# A minibinder on the helices and loops of a Halieaceae oxidoreductase

The surface covered by this 79-residue minibinder belongs to an oxidoreductase from Halieaceae, possibly one domain of a larger protein. It consists of helices bearing aromatic and charged side chains, a loop with exposed backbone, and a stretch near the C-terminus. No binder described here has been made or assayed, and all structures and binding effects are computed predictions.

Target sequence: MTTVTPASGAPVQQRLIRDGAVVADDWLPPAEQTPGEGERRILTLAQWQAAGSPAGAAVQLETDDDPAALLDALPGLALVAVHFEAFTDGRGFSLARRLREAGFTGELRARGSLLPDQAHYLRRCGFNALEFSDPDRLAQARERLAVFSTDYQGAADQPLPLFRRRA

Starting binder: MIFEGKDYEIDMEIEPFGDRKMVIVELYDKDGDLIFFGPIIYDDEEIPEKIEKFIEELIKKGLNAEEAIKELENFFENL

Predicted complex (target, then binder):
């Protein structure tokens, strides 16, 4: 087992909701420097491509990235993260839908500038992991998800299209 | 409700959210792609009225989609 222990003084911070549960985050956030040997760090799309598109990687997309670059590699990725610079950027929601429609079944993570009020919609678009660095926002997001837990269970595998919800 | 801009469309809807309400603003470009998404959970009924009034004034400006998004982002940051 080649797990890398986080280097920070806050090793088990509750920053992540995955599949409805608060869990420990096994991955360090993206950094400008390439990861050290054995380091579990999310790569930017550019870093992943520069490394030869390795399997087992965690890859972050920005909302204006083209997901076509990683579609063939999806089955082998540890996770895909979508980074929101603005909580109102609709392209991040569209990316999630496109990735799930392409058959990605792994962890799809929303991170960056997120609001707890978005948690339900993020989940419905295909995100099964929500990252909040602020503990208060994490708790609020969990509360928001719990309001729809029964409906949420019944629809978890098939996110609704955002832009043409009305038939 | 639907507001038609120069090369975009804004959809504003109100949905129940537990004991509260949620107003959702979506902007679609000319290709039908979602490029702005603004859900707000609110208690104050003035919130959706402020949003609707802002969108009505925004449409009158004749902006393209990119300009309209910038205006919406600024408005939502200060709401």
């Amino acid at each position: 087992m080649t797990t890398v222990t986080p280097a920070s003084g806050a090793p088990v911070q509750q920053r992540l909701i995955r599949d409805g549960a608060v869990v420990a985050d096994d991955w360090l956030p993206p950094a400008e420097q390439t990861p050290g040997e054995g380091e579990r760090r999310i790569l930017t799309l550019a870093q992943w491509q520069a490394a030869g598109s390795p399997a087992g990687a965690a890859v972050q997309l920005e909302t204006d990235d083209d997901p076509a670059a990683l579609l063939d590699a999806l089955p082998g990725l540890a996770l895909v993260a979508v980074h929101f610079e603005a909580f109102t950027d609709g392209r991040g929601f569209s990316l999630a839908r496109r990735l799930r429609e392409a058959g990605f079944t792994g962890e799809l993570r929303a991170r960056g500038s997120l609001l707890p009020d978005q948690a339900h919609y993020l989940r419905r678009c295909g995100f099964n992991a929500l990252e909040f660095s602020d503990p208060d926002r994490l708790a609020q997001a969990r509360e928001r998800l719990a309001v729809f837990s029964t409906d949420y269970q019944g629809a978890a595998d098939q996110p609704l299209p955002l832009f043409r919800r009305r038939a | 409700m639907i507001f038609e801009g120069k090369d975009y469309e804004i959809d504003m809807e109100i949905e129940p959210f537990g004991d509260r309400k949620m107003v959702i603003v979506e902007l679609y470009d000319k290709d039908g792609d979602l490029i702005f998404f603004g859900p707000i959970i609110y208690d104050d009924e003035e919130i959706p009225e402020k949003i609707e009034k802002f969108i009505e004034e925004l449409i009158k400006k004749g902006l393209n989609a990119e300009e309209a998004i910038k205006e919406l982002e600024n408005f939502f940051e200060n709401l």

The binder presents a β-sheet to this surface. Its strand 4 pairs backbone with the target's T88, while strands 2 and 3 reach the target's Y121, R144 and F148. Residues numbered above 79 are always the target's, and the others named here are the binder's. Each design makes one or two swaps in the parent sequence, the best found up to that point, and is compared with it.

## The sheet over Y121 and the T88 loop

The first design combines F17R and P39R. The binder's F17, on strand 2, rests against the target's R144 and F148, and P39, on strand 4, against Q118. Together the swaps are predicted to weaken binding. The new binder cannot be placed reliably, so its contacts are unknown. Adding positive charge near R144 at the expense of nonpolar surface is a plausible cause, though neither swap can be singled out.

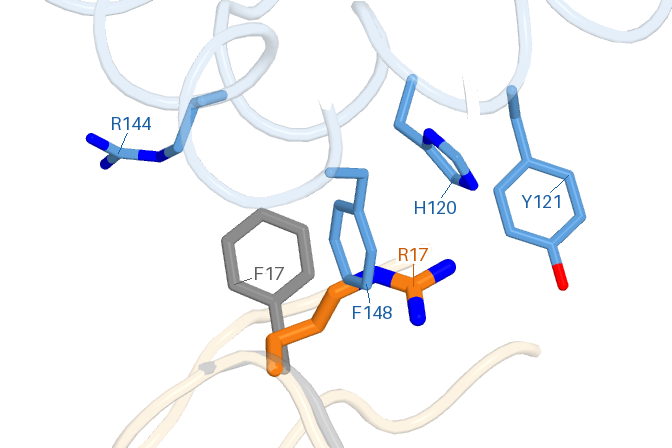
F17R near the target's H120, Y121, R144 and F148, with the variant laid onto the earlier pose; in close-ups the old side chain is gray, the new one orange and target residues blue. The close-ups each come from a single predicted structure, whose polar contacts are dashed; the text goes by what most predictions agree on, which may be fewer bonds.

E26F and G38M change two residues that only graze the target: E26 on strand 3 near L162 and R165, and G38 on strand 4 near T88. Predicted affinity after these swaps is improved. F26 now lies against the target's Y121 and M38 against F87. Both bring nonpolar surface to an aromatic ring, which probably explains the gain, although their shares are unknown. This design becomes the parent sequence.

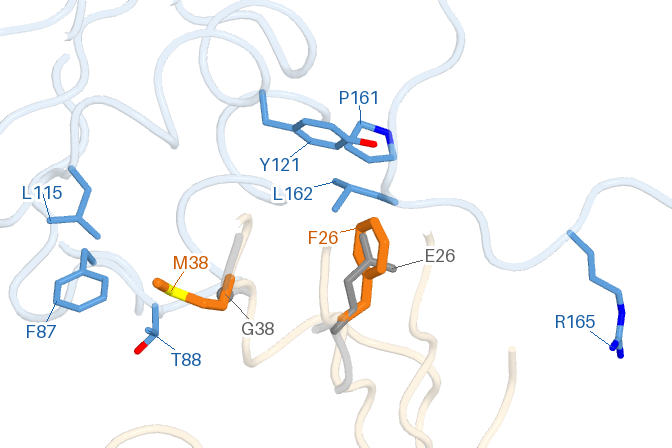
E26F and G38M with the target's F87, T88, L115, Y121, P161, L162 and R165.

F36Y adds a hydroxyl to a strand 4 ring that leans on the target's T88. For predicted binding, the swap is harmful. Y36 still leans on T88, so the contacts do not explain the loss. The hydroxyl may give up water without finding a partner.

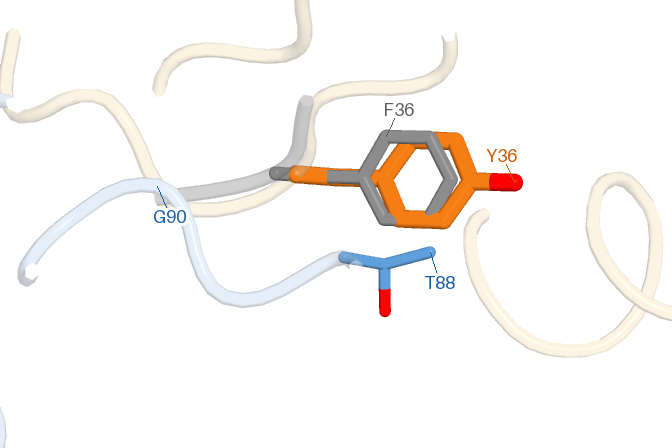
F36Y beside the target's T88 and G90.

M22A shortens a strand 3 side chain that presses on the target's Y121. The swap is predicted to strengthen binding greatly. A22 hardly reaches Y121, but the binder's F17 now does, while F26 gains the target's F163 and F37 gains L162. The methionine seems to have been in the way, and removing its bulk may let the surrounding rings settle onto the target. M22A is carried into the parent sequence.

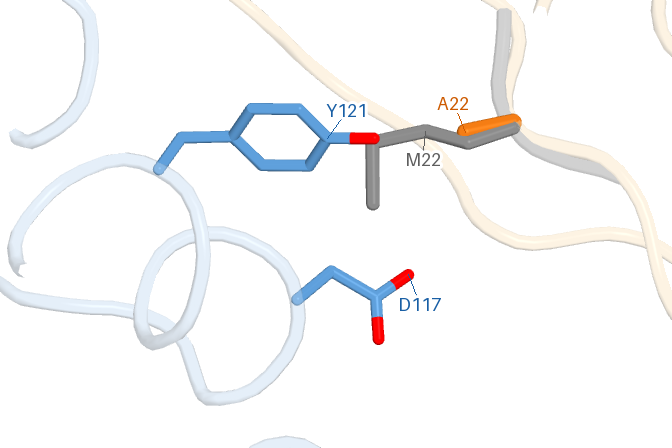
M22A with the target's D117 and Y121.

## Arginines at the rim and the F148 patch

E9N and Y28T alter two binder residues that meet the target's R164, E9 on strand 2 through a salt bridge and Y28 on strand 3 through packing. Modelled affinity is essentially unchanged, and the parent sequence stays. Neither new residue holds a lasting contact. The binder also loses packing on F163 and R91, but gains some on L160, P161 and L162. This C-terminal stretch of the target appears to offer alternative contacts of similar worth.

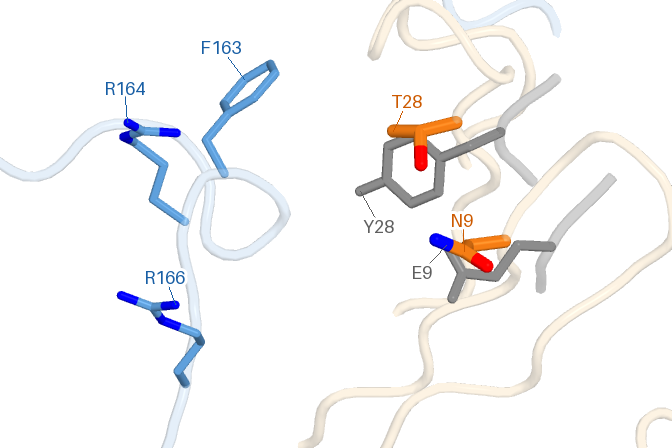
Y28T and E9N with the target's F163, R164 and R166.

E15F replaces a strand 2 glutamate that hydrogen-bonds to the target's Y121 and forms a salt bridge with R124. For computed binding, the swap is detrimental. F15 finds no stable contact. A carboxylate can satisfy both a tyrosine hydroxyl and an arginine, whereas a phenyl ring replaces neither bond, which likely accounts for the loss.

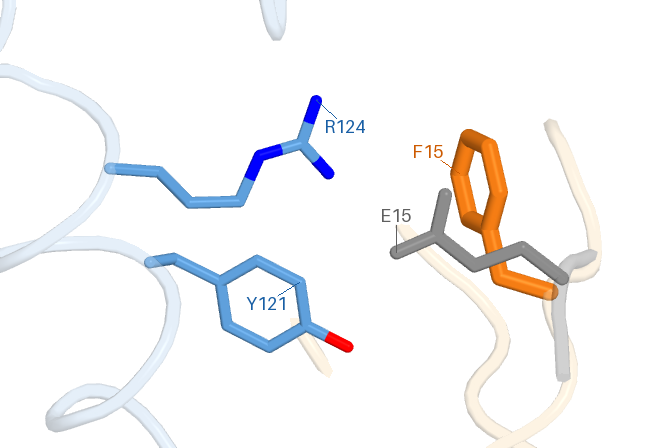
E15F beside the target's Y121 and R124.

The next design changes the same glutamate with E15P and adds I35E. On strand 4, I35 pairs backbone with the target's G90 and lies along R91. These swaps are predicted to weaken binding sharply. The pose shifts: P15 meets F148, F17 leaves H120 and Y121 for D117, and the salt bridge from E9 to R164 breaks. E35 keeps the backbone bond but not the packing on R91. Proline removes the carboxylate and may distort the strand, though I35E could contribute too.

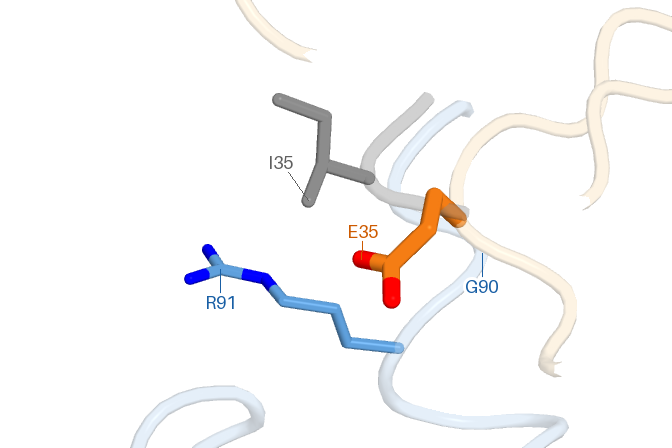
I35E with the target's G90 and R91.

G18I puts a branched side chain in the loop between strands 2 and 3, where glycine just brushes the target's V147 and F148. Predicted affinity is greatly reduced. I18 does pack on both residues, but F17 loses V147 and the binder's distant E73 loses its packing on T88. The loop may need a backbone conformation easy only for glycine, or the added bulk may tilt the binder. A new hydrophobic contact need not be a net gain.

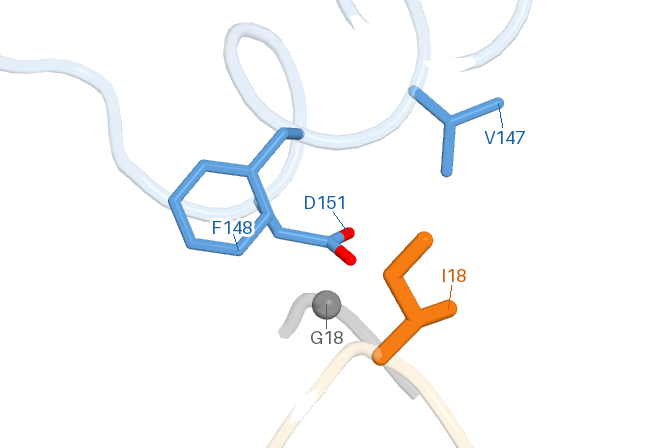
G18I with the target's V147, F148 and D151.

F17E and Y28K introduce charges at two aromatic positions. In the parent sequence F17 nestles among the target's H120, Y121, R144, V147 and F148, and Y28 rests on R164. For predicted binding, the pair is very harmful. E17 retains only F148, while K28 packs on L162 and bonds to its backbone. The links from E9 to R164, E15 to Y121 and F26 to F163 disappear. Since position 28 tolerated threonine in an earlier pair, losing the F17 ring is the likelier cause, but lysine may also matter.

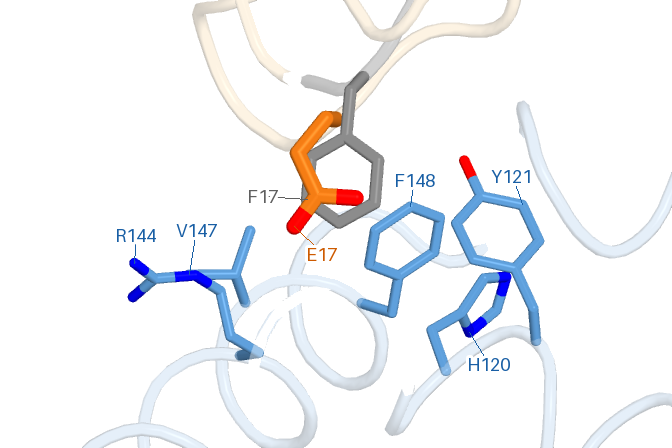
F17E among the target's H120, Y121, R144, V147 and F148.

## Around D117, T88 and the edge of the sheet

I41L exchanges isomers on strand 4, where I41 packs on the target's D117 and R144 and bonds to D117 through its backbone. The swap is expected to leave binding about as it is, and is not kept. L41 preserves the packing, though the hydrogen bond is no longer seen. Either aliphatic shape seems adequate here.

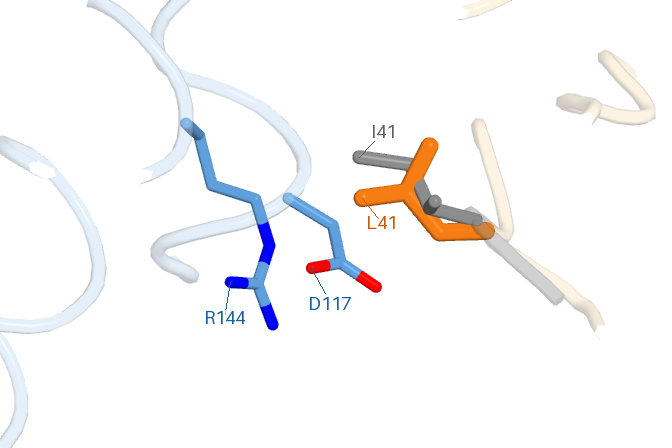
I41L with the target's D117 and R144.

A22Q comes paired with E73K. A22 sits just at the reach of the target's Y121, and E73, on the binder's second helix, packs on and hydrogen-bonds to T88. Computed affinity falls steeply. Q22 bonds to the backbone of D117, K73 all but leaves T88, and L34 picks up F93. Meanwhile F17 loses H120 and Y121, and F26 loses F163. This undoes contacts that came with M22A, suggesting renewed crowding at position 22, although the lost bond to T88 may share the blame.

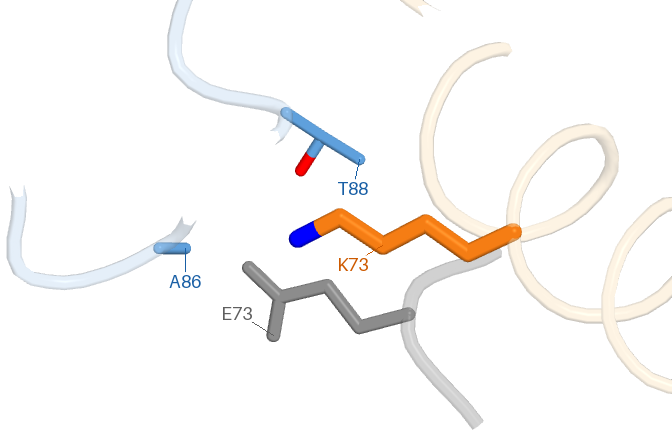
E73K beside the target's A86 and T88.

L34I and F36N change the loop residue that touches the target's G90 and F163 and the strand 4 ring on T88. For modelled binding, the combination is severely damaging. I34 keeps both contacts and makes a backbone hydrogen bond with R91, but N36 only skims T88 and G90. Leaving T88 without a nonpolar partner is the more evident defect, although the swaps are not separated.

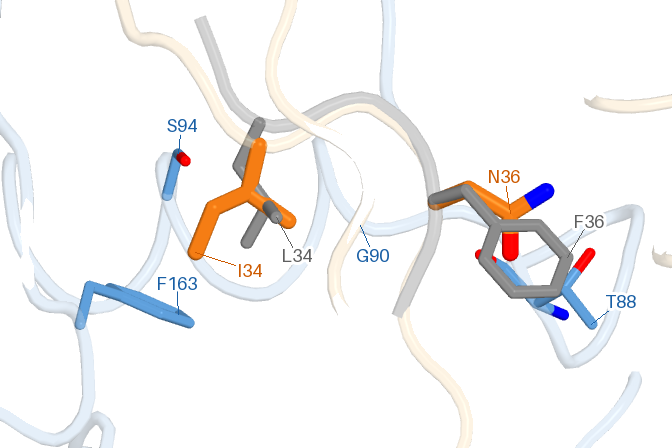
L34I and F36N with the target's T88, G90, S94 and F163.

I2V trims a strand 1 residue that scarcely reaches the target's R164. The swap is predicted to make little difference to binding, and the parent sequence stands. V2 has no persistent contact, as fits a position on the margin of the interface.

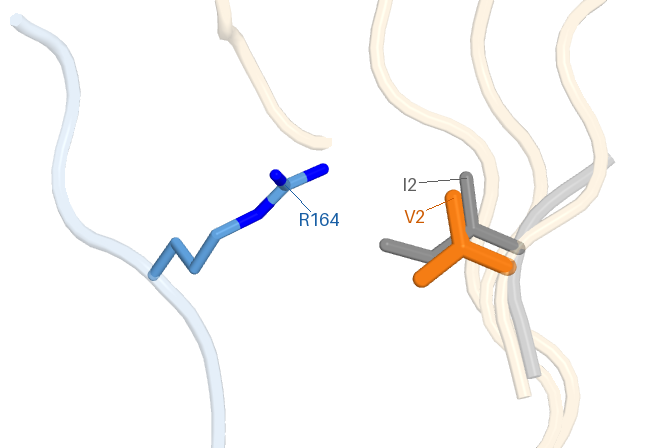
I2V near the target's R164.

## Strand 4 and the aromatic cluster

F36L and P39E both lie on strand 4, where F36 covers the target's T88 and P39 fits against Q118 and Y121. Predicted affinity is much reduced. L36 makes only glancing contact with T88 and G90, as does E39 with D117, Q118 and Y121. F17 also loses Y121, and F37 loses L162. A carboxylate near the acidic D117, in place of a compact nonpolar ring, may push the sheet away, but this design alone cannot assign the loss.

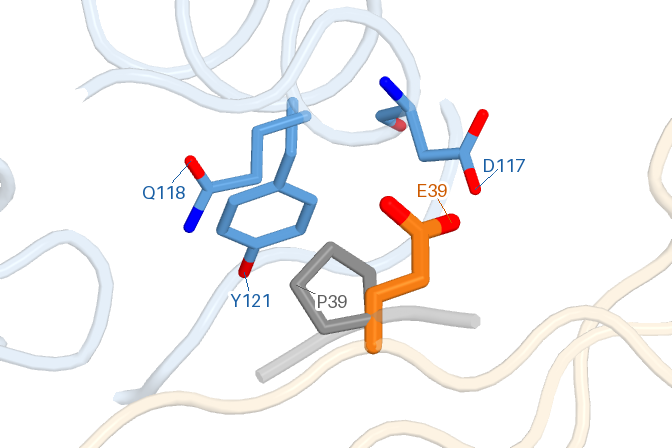
P39E with the target's D117, Q118 and Y121.

E9W and F37Y alter the salt bridge to the target's R164 and a central strand 4 residue. F37 pairs backbone with T88 and sets its ring among F93, Y121 and L162. For expected binding, the swaps are highly unfavorable. W9 holds no lasting contact, and Y37 keeps its other partners but loses L162. Y28 comes off R164, while M38 gains T88. The salt bridge was dispensable in an earlier pair, so suspicion falls on a hydroxyl entering a nonpolar cluster, without clearing the tryptophan.

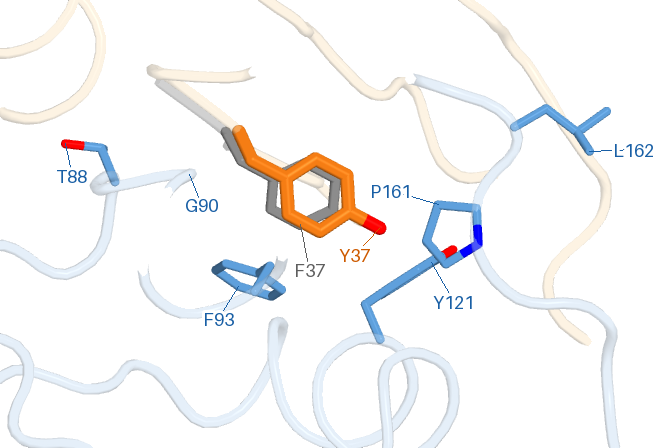
F37Y among the target's T88, G90, F93, Y121, P161 and L162.

I35M and F36L change neighbors on strand 4. I35 bonds to the backbone of the target's G90 and lies along R91, and F36 rests on T88. The pair is predicted to strengthen binding, and both swaps enter the parent sequence. M35 and L36 preserve those contacts, and the binder's E77, on helix 2, now reaches F87. More flexible nonpolar side chains may let strand and helix seat better, though neither swap can claim the gain alone. Leucine is evidently acceptable at position 36 in this setting, which points toward P39E in the earlier pairing.

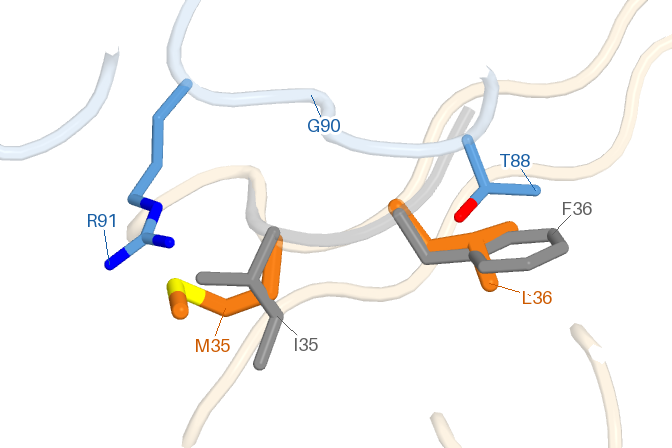
I35M and F36L with the target's T88, G90 and R91.

F17W enlarges the ring lodged among the target's H120, Y121, R144, V147 and F148. Computed affinity drops sharply. The pose changes, with W17 lying on D117, Q118 and Y121 and hydrogen-bonding to D117. G18 also bonds to D117 and Y28 engages L162, but E15 loses both Y121 and R124. The indole is probably too large for the original site, and the new contacts apparently do not compensate.

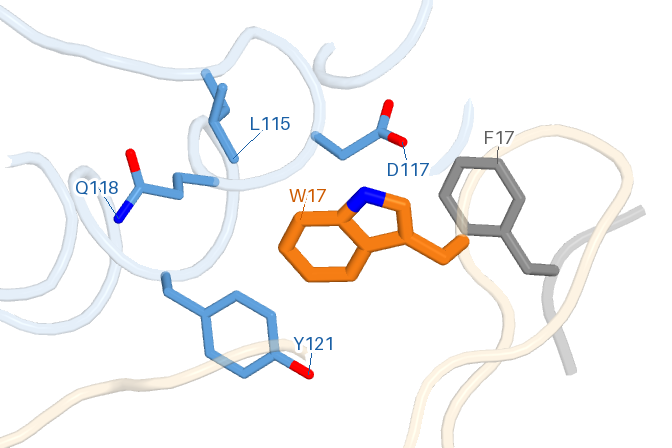
F17W with the target's L115, D117, Q118 and Y121, the old binder laid onto the new pose.

## The interface as a whole

The best design carries M22A, E26F, I35M, F36L and G38M. It is predicted to bind far better than the starting binder, and its interface is modelled with confidence.

Final binder: MIFEGKDYEIDMEIEPFGDRKAVIVFLYDKDGDLMLFMPIIYDDEEIPEKIEKFIEELIKKGLNAEEAIKELENFFENL

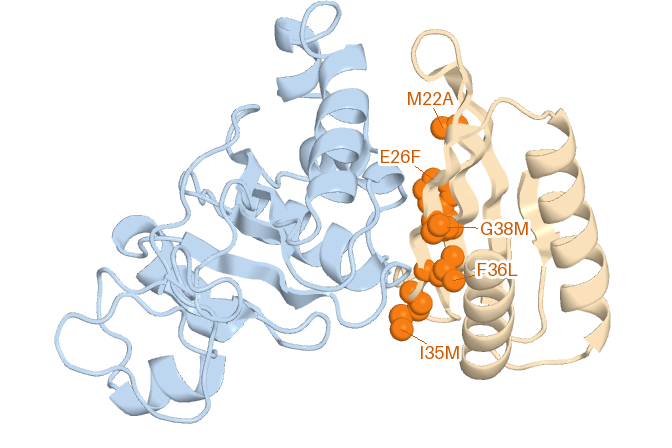
The whole final complex, with the target pale blue, the binder pale orange and side chains that differ from the start as orange spheres.

The predictions favor a binder that pairs strand 4 with the target's backbone at T88 and G90 and gathers nonpolar side chains around Y121. Phenylalanine suits position 17, between the target's helices, and position 37, against F93, Y121 and L162. Glutamate at 15 serves Y121 and R124. Space matters too, with alanine preferred at 22, glycine at 18 and proline retained at 39. On the evidence of paired swaps, phenylalanine at 26, methionine at 35 and 38, and leucine at 36 supply useful packing, and E73 is worth keeping against T88.

Positions 2 and 41 accept conservative swaps, and the contacts from 9 and 28 to R164 appear negotiable. The predictions argue against bulk at 18 or 22, a larger ring at 17, and removal of the carboxylate at 15. They also disfavor a hydroxyl at 36 and, less certainly because those swaps came in pairs, polar or charged replacements at 17, 35, 37 and 39.